Mutating a minibinder against a cupin domain protein

The target was a cupin domain-containing protein from Rhodobacterales, or possibly one domain of it. The binding site took in a group of strands and the loops beside them.

Target sequence: MPNRARFDPQAFTISHADSSSFIDEGLRAFFEYRQLGVADATSGKFGAHVIRAVPGEESPGEWHSHTLDFQMVYVTKGWVVFEYEEHGEHVLRIGSCVLQPPGIRHREVRHSEDMELIEITSPAEFPTHSRDAPV

The starting design was a 72-residue minibinder: VSRNYRSVPIHGLDRATAERFGELAALRENPDGTFTAELKSRDPADVERAQAILRSLTPEQKERVYVKGPGV

A model of the two together, with the target as the first chain:
């Protein structure tokens, strides 16, 4: 029979919005990030956080890519426009979900002032590289 | 003011690029000979100066330069 040593341990955790904070120590200056405790609970195997727009900030639209195994974005408030190599621009709005394949070049083009979304990744921390625009 | 890299260390810099940050960043040399830069200031003008350095990198430098942190 399988034993629990076959499975990487994960801690039980709950995150409540009213007892956690958005911080501006994430990738983008025009966003703030609220950690959901998943990275610590999974020893970095998975990451999950809420991203919200900083009012009055505008996006620069820099192309980039991530070195990771999994990345999903689900919009919970407002809207955001992402542009993807080979797939063009897409408006994501409340309820929209995108799976961003590993290494796909993309950029944030613009967003509503009230934009919020959840991002889920594996691993929790991953390299992000600036890229030239696709040809 | 828009920025792509804020409040996170910038990794994979060669010495010449790292030195262009000057007083904008605290620099660390890594065991592999690359440098990490941590911006000292959150003033929009200082952040823009740092981003201008990053935008000026060659494609080969951009392949090596990276940040870690939550993001889209």
């Amino acid at each position: 029979m399988p034993n629990r040593a076959r499975f990487d341990p994960q801690a039980f955790t709950i995150s409540h919005a009213d007892s956690s904070s958005f911080i501006d120590e994430g990738l983008r200056a025009f966003f703030e990030y609220r950690q959901l405790g998943v990275a610590d609970a999974t020893s970095g195997k998975f990451g999950a956080h809420v991203i919200r727009a900083v009012p009055g900030e505008e996006s620069p639209g820099e192309w980039h890519s991530h070195t990771l195994d999994f990345q999903m974005v689900y919009v919970t408030k407002g809207w955001v426009v992402f542009e993807y190599e080979e797939h063009g621009e897409h408006v994501l709005r409340i309820g929209s979900c995108v799976l961003q394949p590993p290494g796909i070049r993309h950029r944030e083009v613009r967003h509503s002032e009230d934009m919020e979304l959840i991002e889920i990744t594996s691993p929790a921390e991953f390299p992000t590289h600036s890229r030239d625009a696709p040809v | 003011v828009s920025r792509n890299y804020r409040s996170v260390p910038i990794h994979g810099l060669d010495r010449a690029t790292a030195e262009r940050f000057g007083e904008l960043a605290a620099l660390r040399e890594n065991p592999d000979g690359t440098f990490t830069a941590e911006l000292k200031s959150r003033d929009p003008a200082d952040v823009e100066r740092a981003q201008a350095i990053l935008r000026s990198l060659t494609p080969e430098q951009k392949e090596r330069v990276y940040v870690k942190g939550p993001g889209v």

All structures and binding changes described here were predicted by computation, and none was observed in an experiment.

At the start, binder arginines R6 and R42 paired with D24 in a target loop, a binder strand ran alongside target P127 to H129, and the binder's last residue, V72, rested against target F82 and E119. Each step mutated the best design so far, the template, and was compared with it.

The first step was P70E, in the binder's tail, and the design was predicted to bind far more tightly. Proline had rested on target Y33 and H49. Glutamate instead lay against target G26, formed a salt bridge with R28 and hydrogen-bonded to the backbone of L27. A polar, less constrained residue may have suited this loop better, whatever the charge contributed. E70 entered the template.

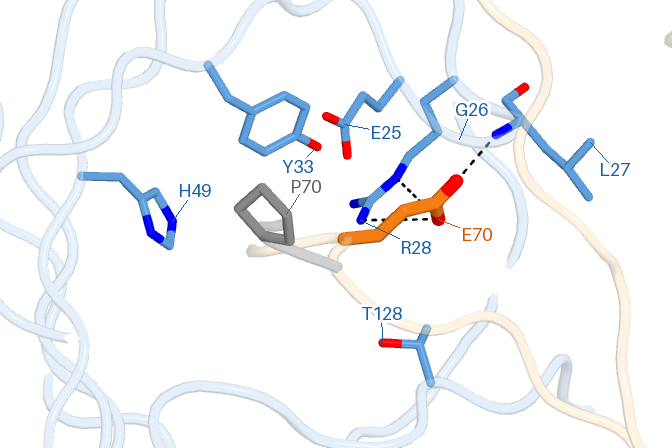
P70E near target G26, L27 and R28, with the old side chain gray, the new one orange and target residues blue. These views use one predicted model apiece and draw its polar contacts as dashes; a bond that most other predictions lack is treated as absent in the text.

Next came V67I and K68L in the binder's strand, and the modelled interface improved. Position 67 kept its backbone hydrogen bond to target T128, while L68 touched target P127 as well as E125. Leucine against a proline ring offered a plausible nonpolar gain, although the two mutations were not separated. Both were kept.

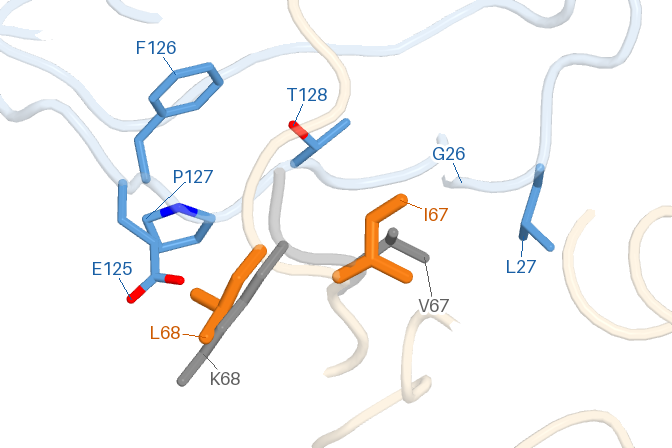
V67I and K68L beside target E125, P127 and T128.

For L54G, in the binder's second helix, the predicted effect was negative. Leucine had only grazed target L27 and S130, but without it binder V47 and Q51 also lost contact with L27. Glycine probably loosened the helix that positioned them, and the template kept leucine.

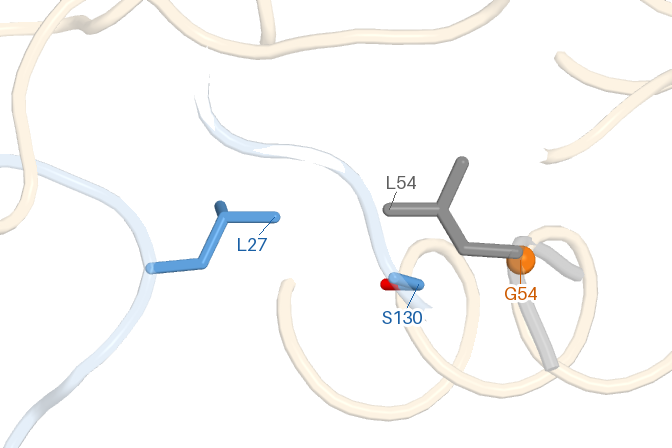
L54G with target L27 and S130.

R42H, in a binder loop, was predicted to bind more weakly. Arginine had made a salt bridge with target D24 and a hydrogen bond to the backbone of G26. Histidine, shorter and mostly neutral, held no lasting contact, which likely explained the loss. R42 stayed.

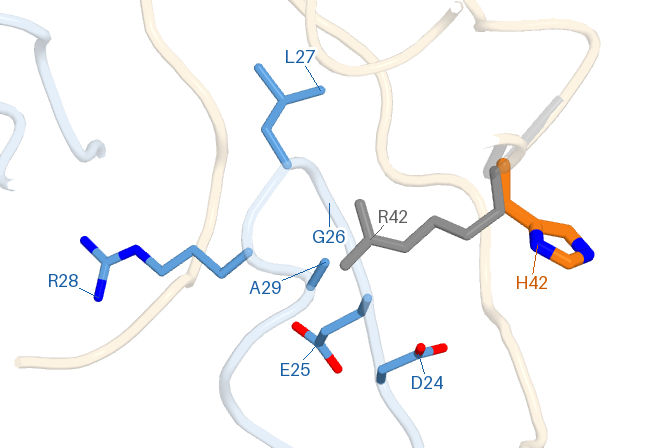
R42H beside the target loop from D24 to A29.

With R55E in the second helix and V72I at the tail's tip, the modelled interface deteriorated sharply. The first replaced a salt bridge to target E62 with two neighbouring negative charges. The second touched more of the target's nonpolar pocket, adding F31, V73 and L117, but lost a backbone hydrogen bond to R28. Repulsion was a likely cause, though crowding in the pocket could have contributed. Neither was kept.

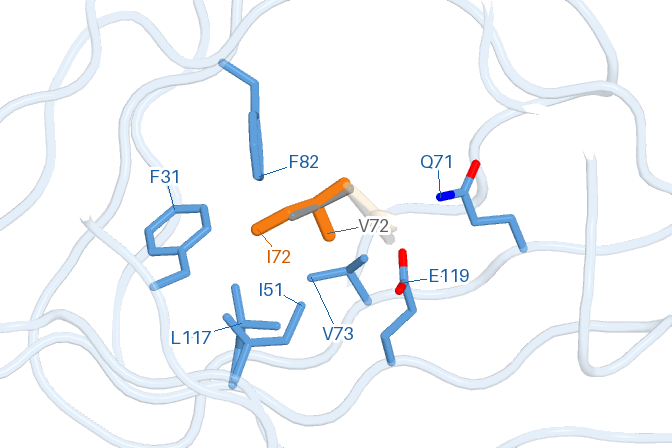
V72I among target F31, I51, V73, F82 and L117.

R3P, near the binder's amino terminus, left predicted binding about the same. Proline gave up all of arginine's contacts, including salt bridges to target D24 and E32, while binder S2 came to rest on D24. Those bridges apparently mattered less than their appearance suggested. The template was unchanged.

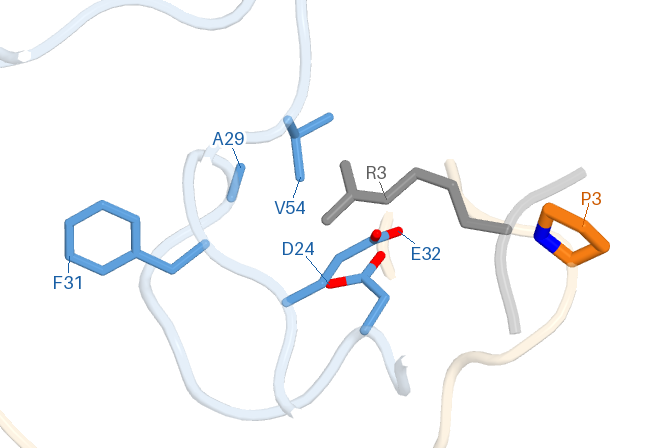
R3P near target D24, E32 and V54.

The following step combined R6H in the binder's opening loop with R64P in its third helix, and the predicted effect was negative. H6 touched target I23 but lacked arginine's salt bridge to E25 and backbone bond to D24. R64 had scarcely met the target, yet with proline present, binder K62 and E63 lost their backbone bonds to target H129, suggesting a distorted helix. Either mutation could have been responsible, and both were dropped.

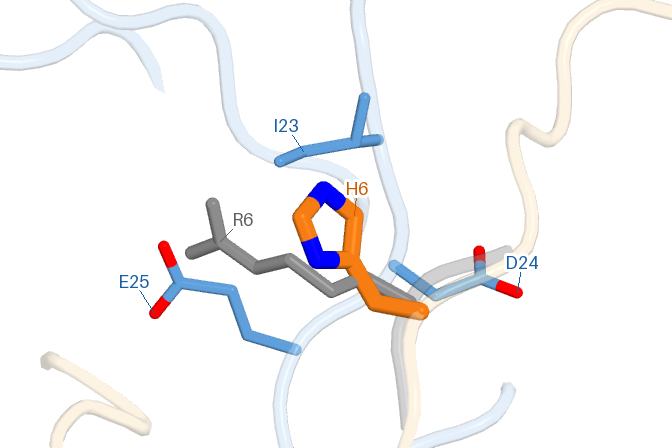
R6H beside target I23, D24 and E25.

E70T made no appreciable difference to predicted binding. Threonine settled against target H49 and gave up glutamate's bonds to L27 and R28, while binder L68 gained contact with target F126. The R28 salt bridge thus seemed dispensable, and the earlier gain may have owed more to replacing proline. The template retained E70.

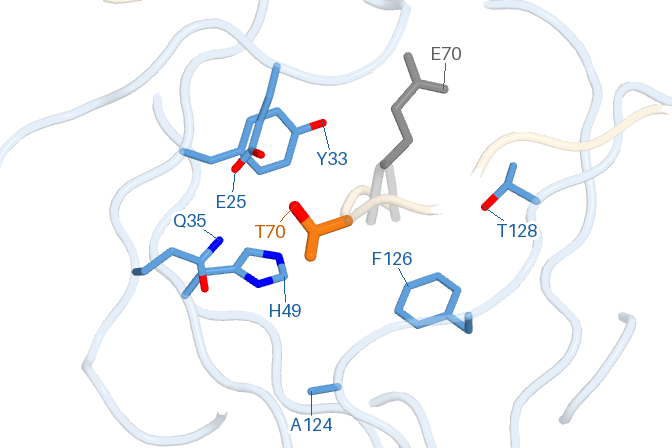
E70T near target Y33, H49 and F126.

With R6Y alone, the design was predicted to bind more weakly. Tyrosine merely brushed target D24, the salt bridge to E25 disappeared, and binder positions 4 and 6 both lost their backbone pairing with D24. Arginine appeared to hold this stretch against the acidic loop, and it was retained.

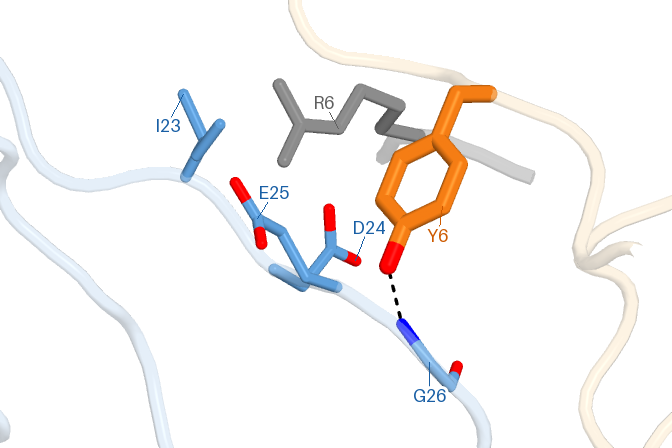
R6Y alongside target I23 to G26.

The predicted effect of R64M was neutral. A glancing contact with target H129 vanished, and binder R3 lost its hold on target D24 and A29, again at little apparent cost. Position 64 seemed not to need arginine, though this did not show that it could accept proline. The template stood.

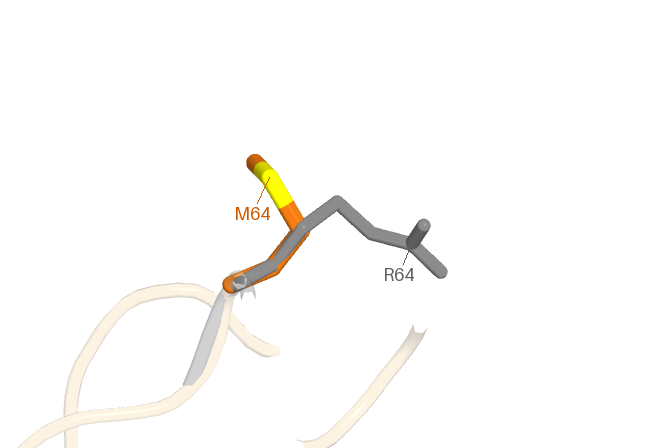
R64M, with no target residue near enough to be drawn.

Q51N in the second helix and Y66Q in the strand were together predicted to bind far more weakly. N51 kept a hydrogen bond to the backbone of target L27 but no longer packed against that residue. Q66 still touched target P127 and H129, though without an aromatic ring to lay against theirs. Poorer packing at either place might have contributed, but the contacts did not fully explain so large a loss. Both were discarded.

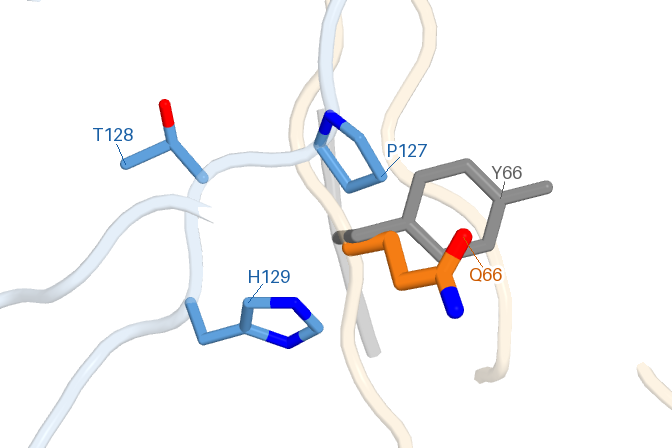
Y66Q beside target P127, T128 and H129.

When I67F and L68A were introduced, the modelled interface deteriorated. Phenylalanine kept the backbone bond to target T128 and added packing on L27 and T128, whereas alanine lost leucine's contacts with E125 and P127. The smaller side chain at 68 was a plausible cause, but the bulk at 67 could not be excluded. The template kept I67 and L68.

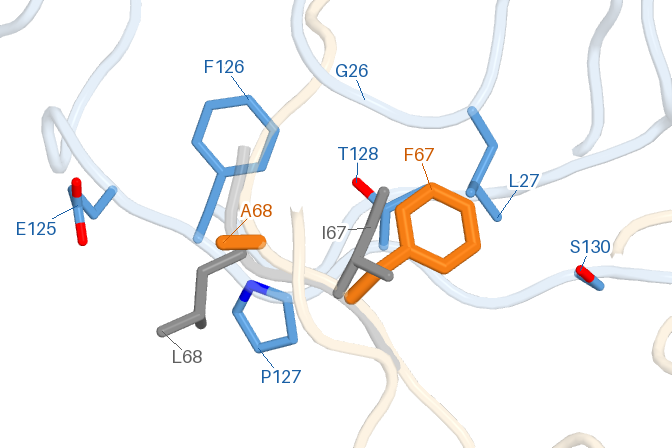
I67F and L68A with target L27 and E125 to T128.

N4H with E70G had a negative predicted effect. H4 preserved the backbone pairing with target D24 but lost contact with I23. G70 bonded to target R28 and Y33 through its backbone, while binder V72 lost its bond to R28. Glycine may have left the tail too flexible, although its effect was not isolated. Neither was carried forward.

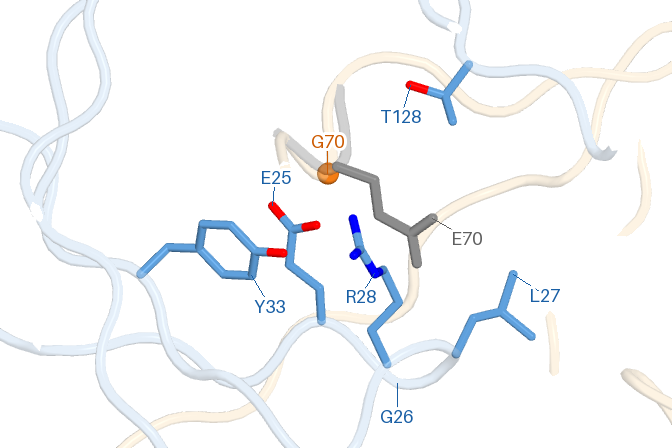
E70G near target G26, L27, R28 and Y33.

The pair R6M and P59G was predicted to bind more weakly. Methionine, long but uncharged, lost the contacts with target D24 and E25, while position 59, in the third helix, remained at the fringe of target D132. This fitted a preference for arginine at 6, though glycine might also have unsettled the helix. The pair was set aside.

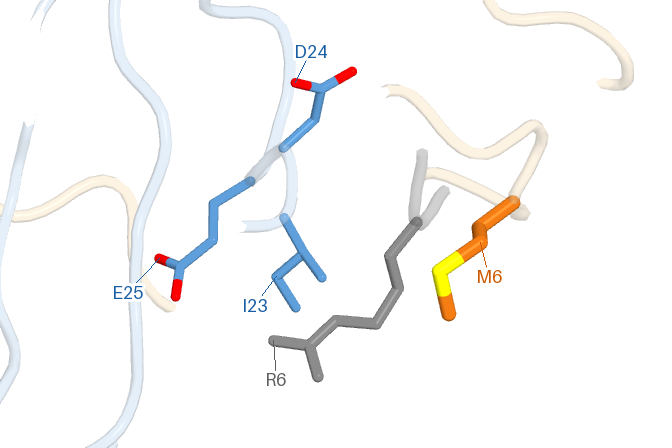
R6M beside target I23, D24 and E25.

After I67T and E70D, the modelled interface was about as good as before. T67 maintained the backbone bond to target T128 and touched L27. D70 lost the salt bridge to target R28 but kept hydrogen bonds to L27 and R28, again suggesting that the bridge was optional. The template did not change.

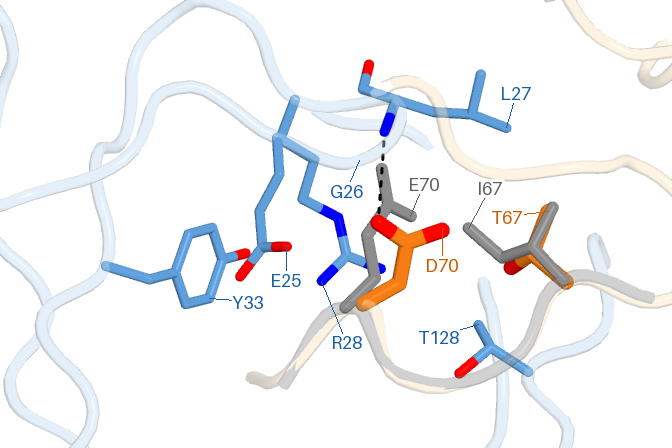
E70D and I67T near target L27, R28 and T128.

V1Q and E63D together were predicted to bind more tightly. Binder position 1 made no lasting target contact before or after. In the third helix, D63 kept glutamate's salt bridge to target R131 and backbone bond to H129. The shorter acid might have held that bridge with less freedom of movement, but the contacts did not explain the gain. Both entered the template.

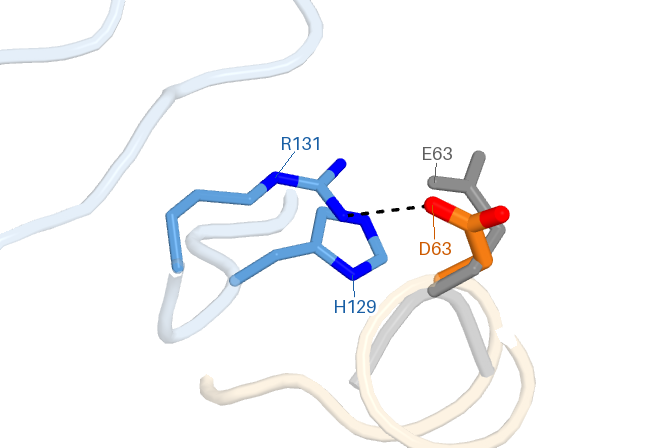
E63D with target H129 and R131.

The best design overall carried V1Q, E63D, V67I, K68L and P70E. It was predicted to bind far more tightly than the start, and its interface was modelled with confidence.

Final sequence: QSRNYRSVPIHGLDRATAERFGELAALRENPDGTFTAELKSRDPADVERAQAILRSLTPEQKDRVYILGEGV

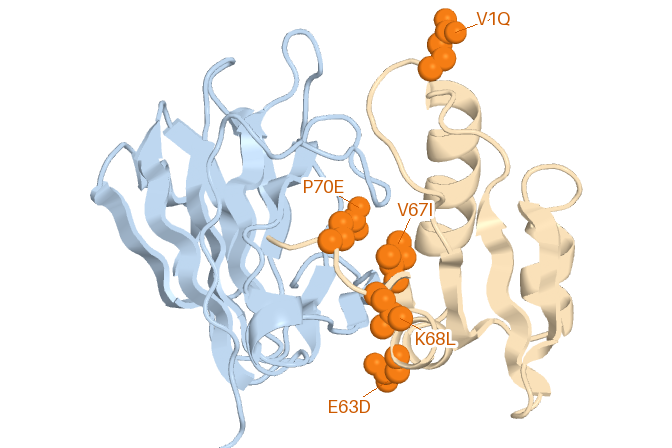
The final complex, with the target pale blue, the binder pale orange and side chains that differ from the start as orange spheres.

For this target, the predictions favored matching charges: binder arginines at 6 and 42 against target E25 and D24, probably another at 55 against E62, and the best design kept an acid at 63 facing R131. They favored a strand paired with target T128, with aromatic Y66 and aliphatic L68 around target P127, although that evidence came from paired mutations. They also favored keeping binder L54 and probably Q51 near target L27. In the tail, glutamate, threonine or aspartate served at 70, and valine at 72 occupied the nonpolar pocket, while the arginines at 3 and 64 were replaceable. The predictions argued against proline at 70, glycine at 54 and neutral residues at 6 or 42, and, less certainly, against an acid at 55, proline at 64, alanine at 68 and glycine at 70.